A helical minibinder against a Vagococcus DUF2187 protein

The binder covers a patch of strands, loops and short helical stretches on a DUF2187 domain-containing protein from Vagococcus, where nonpolar side chains lie among charged ones. All structures and binding effects described here are computed, and none is measured.

Target sequence: MLMMSNIEIGQVVEFKSDMLSCPAMGIVEKLYDNSCIVSVKEFHPEDDNKIHELISRIVVRYRDIQVQSSEVAVVA

Starting binder, 80 residues: SPELDAILEALPFTREGIERFIREVIRLFPGMSERQRRELRRRVMRFYEDISQRGPESAAVAQLYRLQLRSIVRRVLEEN

In silico complex, binder last:
């Protein structure tokens, strides 16, 4: 059974990536067997140049998705 | 680097093309250490696996792939 096996296009996800220094958040745009393309929406300022370089798009493995729902965004 | 960009523009997204890409990047940057060369191969092959070892479906996706690979190369060259 794959962790996060019901990832969908349009879903908001929090994720880590080897391309970034810090976790980020974005919207899933395309699905592959073991990864997806994420349109990055929120990211740490340290990653600003990298995000612009990548045109705000990153290939993210499903295993590196940490949160895949709005349930996590309750804390303020 | 216009030379790296030319290599990326010509890249077929096949295993053979990816292997050649790695060799051409090493040739373009002969100052890379053995550690950097191994890291380059590791990251590039991992990227190819992440996209399911298939070519892009559109020009937009192809450009995304090229930007990702370009970023991988730059990161390897900038890290010790």
């Amino acid at each position: 059974m794959l962790m996060m096996s019901n990832i969908e296009i349009g879903q908001v996800v929090e994720f880590k990536s080897d391309m970034l220094s810090c976790p980020a958040m974005g919207i899933v745009e395309k699905l592959y067997d073991n990864s997806c393309i994420v349109s990055v929406k929120e990211f740490h300022p340290e990653d600003d140049n990298k995000i612009h370089e990548l045109i705000s798009r990153i290939v993210v493995r499903y295993r590196d998705i940490q949160v895949q729902s709005s349930e996590v965004a309750v804390v303020a | 680097s216009p030379e790296l960009d030319a290599i990326l523009e010509a890249l077929p997204f096949t295993r053979e093309g990816i292997e050649r890409f790695i060799r051409e990047v090493i040739r373009l940057f002969p100052g890379m250490s053995e550690r950097q060369r191994r890291e380059l191969r590791r990251r590039v092959m991992r990227f190819y696996e992440d996209i399911s070892q298939r070519g892009p479906e559109s020009a937009a996706v192809a450009q995304l792939y090229r930007l990702q690979l370009r970023s991988i190369v730059r990161r390897v060259l900038e890290e010790n």

The binder presents its third and fourth helices to the target's Met19, Tyr32, Ile37, Ile55 and Val59, and forms salt bridges to its Asp18, Lys30 and Glu53. Each variant is built on the best design so far, the incumbent, and compared with it.

The first variant combines E57M and L67M. The binder's loop residue Glu57 pairs with the target's Lys30, and its Leu67 rests on the target's Ile55. The predicted effect on binding is strongly unfavorable. No reliable pose emerges; methionine cannot form the salt bridge, but either edit could be responsible.

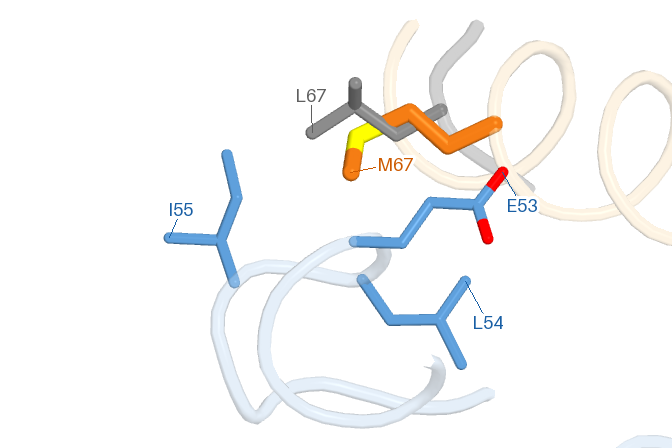
L67M beside the target's Glu53, Leu54 and Ile55, with the old side chain gray, the new one orange and target residues blue. These views use one predicted model apiece and draw its polar contacts as dashes; the text counts only contacts that most of the models share.

I51T and A60V alter Ile51, which meets the target's Val59 from the third helix, and Ala60, which has no steady contact. This variant is predicted to engage the target less strongly than the incumbent. Its placement is uncertain. Threonine may fill a nonpolar site poorly, though its effect is not separable from the valine's.

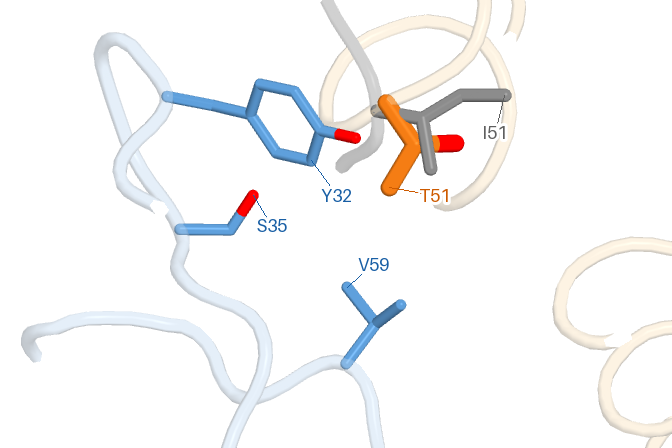
I51T with the target's Tyr32, Ser35 and Val59.

R46K and Q68E change Arg46, which pairs with the target's Asp18 while lying near its like-charged Arg61, and Gln68, which grazes the target's Met19, Leu54 and Arg57 through Val59. Together they sharply weaken predicted affinity. The complex is unresolved, but placing a charge among largely nonpolar neighbors is a plausible cost.

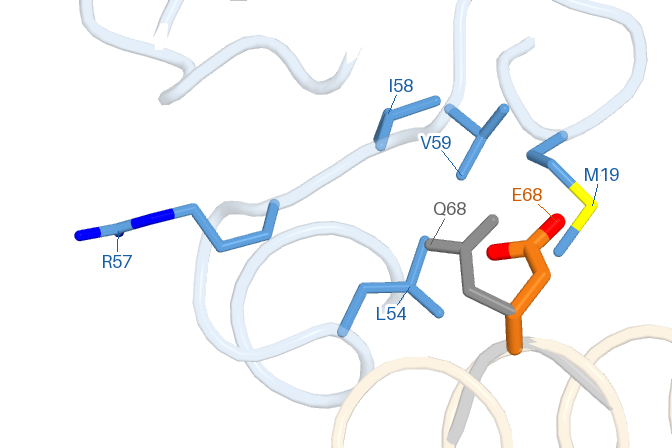
Q68E, laid onto the earlier pose, with the target's Met19, Leu54, Arg57, Ile58 and Val59.

Q68P revisits that lightly touching glutamine, while R74Q replaces an arginine bridged to the target's Glu53. The modelled interaction loses much of its strength. No dependable pose results. Proline may disrupt the fourth helix, and glutamine lacks the charge for the bridge.

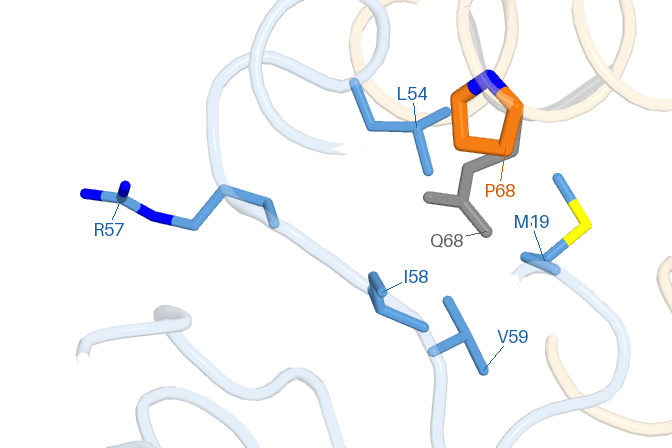
Q68P, laid onto the earlier pose, with the target's Met19, Leu54, Arg57, Ile58 and Val59.

Y65H replaces a fourth-helix tyrosine that hydrogen-bonds to the target's Tyr32. The computed verdict is neutral, and the incumbent stays. Histidine keeps the bond, suggesting that either polar ring serves. The binder's Arg54 also pairs with the target's Asp33, and its Leu64 reaches the target's Ile55, without net benefit.

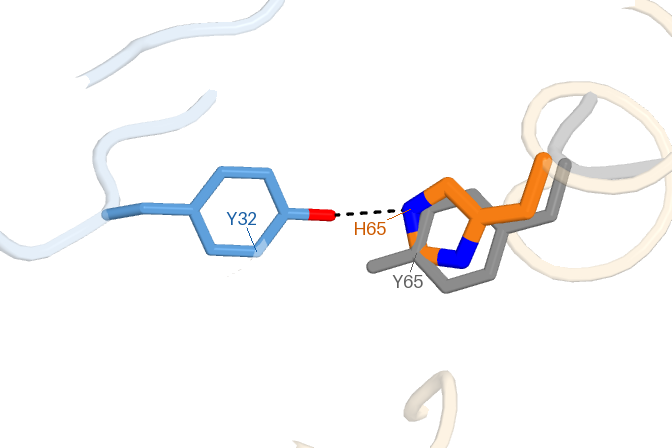
Y65H with the target's Tyr32.

D50M and R70Q replace Asp50, which makes a backbone hydrogen bond with the target's Ser35 and lies against its Arg61, and Arg70, another partner of the target's Glu53. The variant is expected to bind less strongly than the incumbent. Met50 keeps both contacts and adds the target's Val59, and the binder's Leu64 gains the target's Ile55, but Gln70 holds nothing steadily. The added packing apparently fails to repay the lost charges.

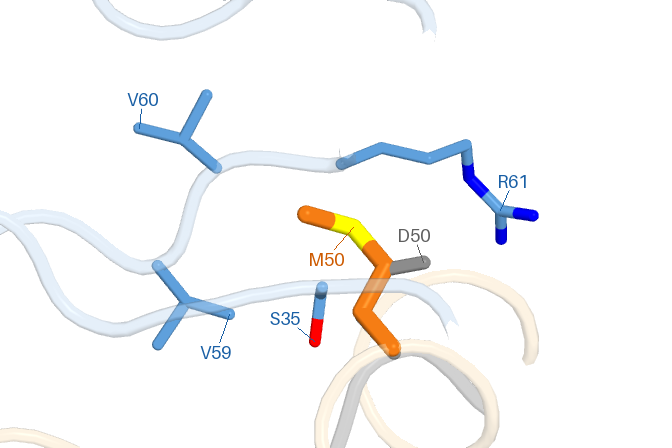
D50M with the target's Ser35, Val59, Val60 and Arg61.

I51W puts tryptophan in place of the isoleucine against the target's Val59. Predicted affinity falls steeply. The binder has no settled position, perhaps because the broad ring cannot fit a space suited to isoleucine.

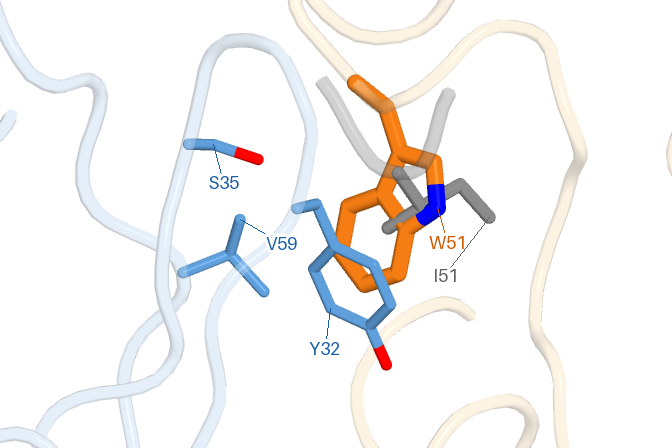
I51W with the target's Tyr32, Ser35 and Val59.

R70N changes only the Arg70 that pairs with the target's Glu53. The computed interaction loses strength against the incumbent. Although the pose is uncertain, short, neutral asparagine cannot replace a salt bridge, and glutamine here also accompanied a decline. Positive charge and reach probably matter.

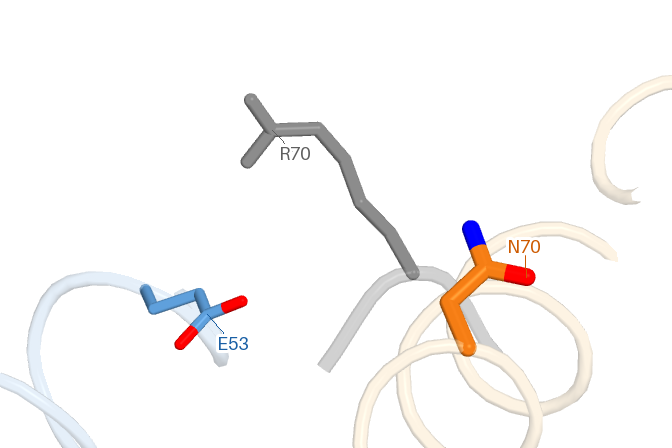
R70N with the target's Glu53.

I51Y tries another ring at the isoleucine touching the target's Val59. The prediction is strongly unfavorable. Again no trustworthy pose appears, consistent with a site intolerant of aromatic bulk.

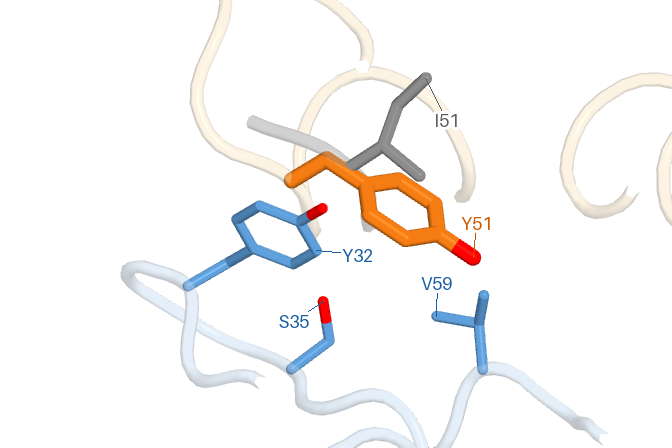
I51Y with the target's Tyr32, Ser35 and Val59.

D50Y and R74H replace the aspartate beside the target's Ser35 and Arg61 and an arginine paired with its Glu53. This variant is predicted to engage the target far less strongly than the incumbent. Its contacts cannot be assigned. Each edit gives up a charge near an opposite one, so both may contribute.

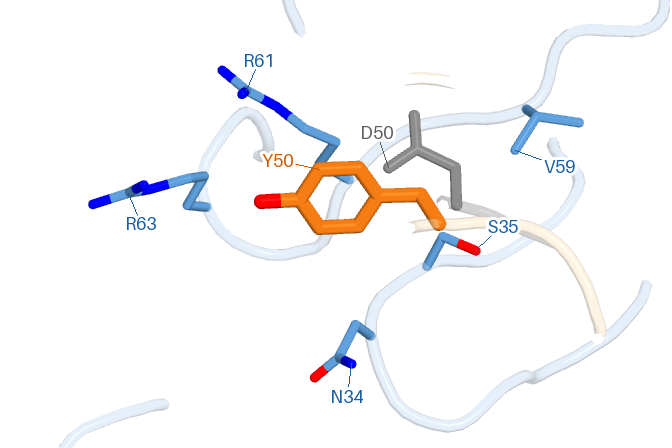
D50Y with the target's Asn34, Ser35, Val59, Arg61 and Arg63.

I51L exchanges the isoleucine on the target's Val59 for its isomer. The edit weakens predicted affinity and leaves the pose in doubt. Since leucine matches isoleucine in size and greasiness, the series at this position suggests a need for isoleucine's particular shape.

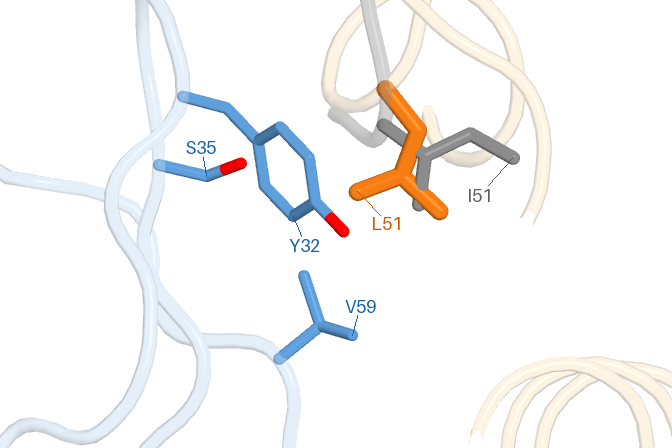
I51L with the target's Tyr32, Ser35 and Val59.

D50E lengthens the aspartate next to the target's Ser35 and Arg61, and R75F replaces an arginine that hydrogen-bonds to the target's backbone at Asp18 and Met19. The modelled interaction loses considerable strength. No clear arrangement is found. Phenylalanine's ring cannot donate those bonds, though the longer acid may also fit poorly.

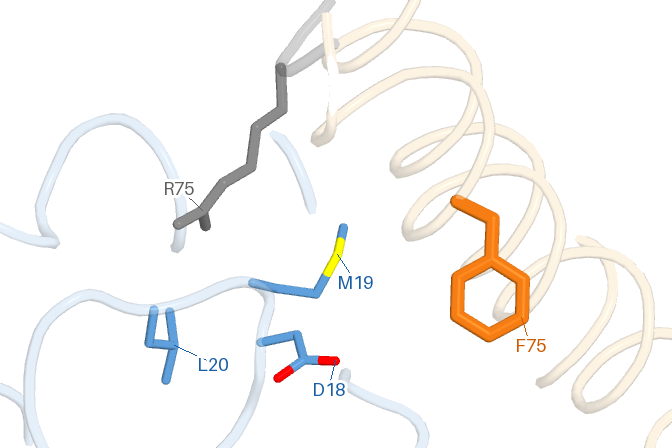
R75F, laid onto the earlier pose, with the target's Asp18, Met19 and Leu20.

L67F and S71Q alter the leucine on the target's Ile55 and, one helical turn along, a serine hydrogen-bonded to its Lys50. The computed effect is unfavorable. Without a reliable pose, crowding by one or both larger side chains is only a conjecture.

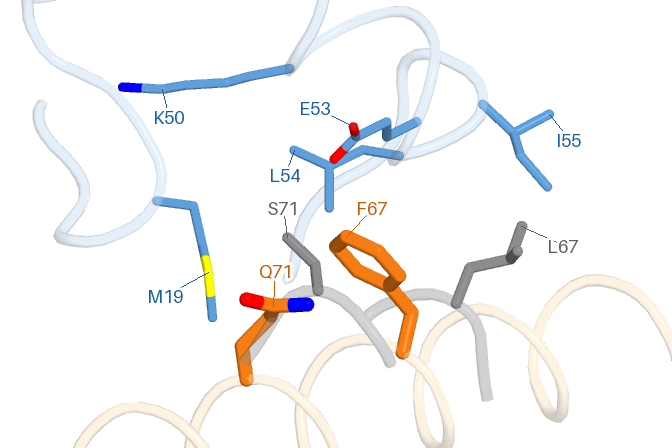
L67F and S71Q with the target's Met19, Lys50, Glu53, Leu54 and Ile55.

S71A removes the hydroxyl through which that serine bonds to the target's Lys50. The variant is predicted to engage the target far more strongly than the incumbent, and takes its place. Ala71 brushes the target's Met19 and Leu54, and the binder's Tyr65 now also leans on the target's Tyr32. A small, nonpolar, helix-favoring residue probably suits this spot better than serine or glutamine, since it buries no polar group. A hydrogen bond need not repay the cost of stripping water from its partners.

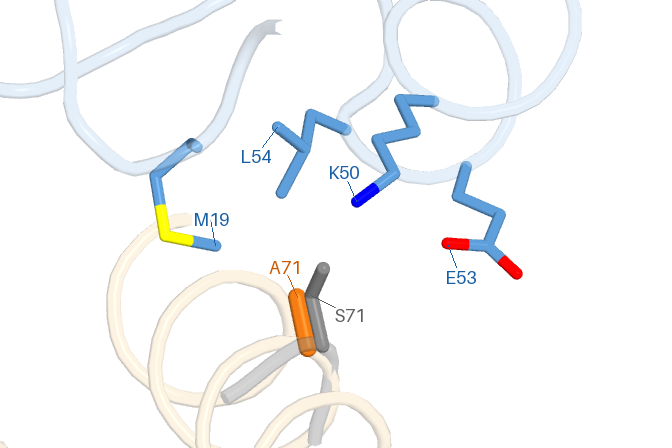
S71A with the target's Met19, Lys50, Glu53 and Leu54.

With Ala71 carried forward, L64I and Y65H change the leucine against the target's Ile37 and Arg57 and the tyrosine that bonds to and leans on its Tyr32. The pair improves predicted affinity and becomes the incumbent. Ile64 keeps both neighbors, and His65 keeps the hydrogen bond but not the packing. The binder's Phe47 and Ile51 regain the target's Val59, and its Gln68 settles on the target's Met19. Lost are the binder's Arg46 bridge to Asp18, its Ser52 contact with Tyr32 and its Gln68 bond to the Arg57 backbone. Better nonpolar seating may explain the gain. Y65H was neutral in an earlier background, but L64I is never tested alone, so neither earns sole credit.

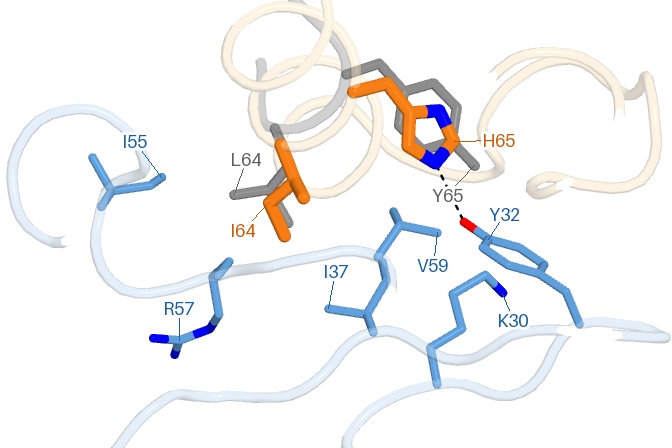
L64I and Y65H with the target's Lys30, Tyr32, Ile37, Ile55, Arg57 and Val59.

E57D shortens the loop glutamate paired with the target's Lys30. The predicted interaction keeps about the incumbent's strength, and the edit is not adopted. Aspartate preserves the salt bridge, perhaps because the loop and the lysine can adjust.

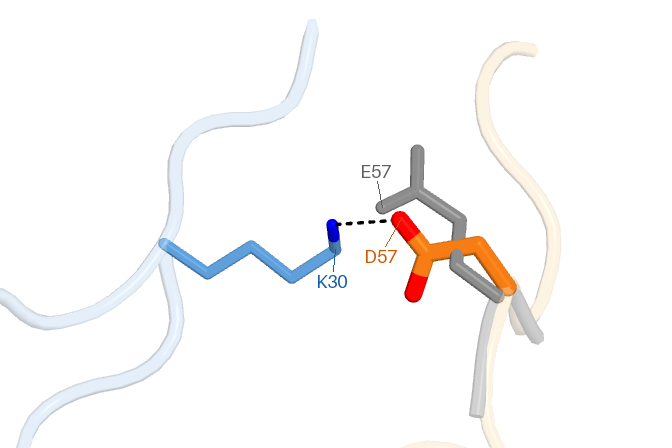
E57D with the target's Lys30.

The best design carries L64I, Y65H and S71A. It has a confidently modelled interface and is predicted to bind far better than the start.

Final binder: SPELDAILEALPFTREGIERFIREVIRLFPGMSERQRRELRRRVMRFYEDISQRGPESAAVAQIHRLQLRAIVRRVLEEN

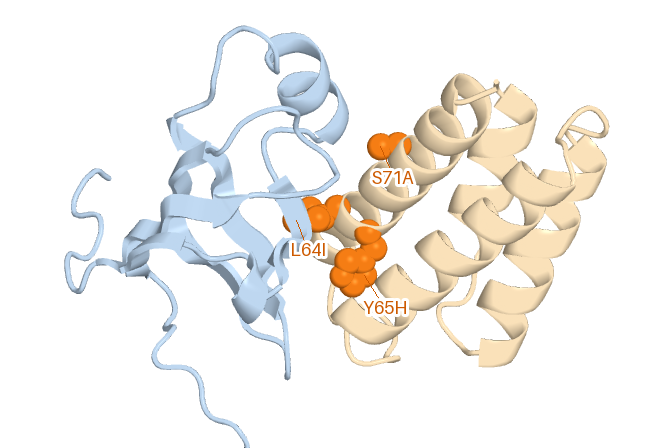
The final complex, with the target pale blue, the binder pale orange and side chains that differ from the start as orange spheres.

The predictions favor close nonpolar packing bordered by complementary charges. On the binder, Phe47 and Ile51 cover the target's Val59, Ile64 meets its Ile37 and Arg57, and Leu67 its Ile55. The binder's Gln68 and Ile72 cover the target's Met19, with Gln68 also bonding to the Val59 backbone. Position 71 does best as a small, nonpolar alanine, and position 65 accepts either polar ring tried against the target's Tyr32. Around the edge, the models favor either acid at 57 for the target's Lys30, aspartate at 50 near its Arg61, and arginines at 70, 74 and 75 on the Glu53 side, although only the last two bridge to it in the final model. They disfavor aromatic rings or even leucine at 51 and asparagine at 70. Less certainly, because these edits came in pairs, they warn against proline or glutamate at 68, added bulk at 67 and 71, and giving up the charges at 50, 57, 74 and 75.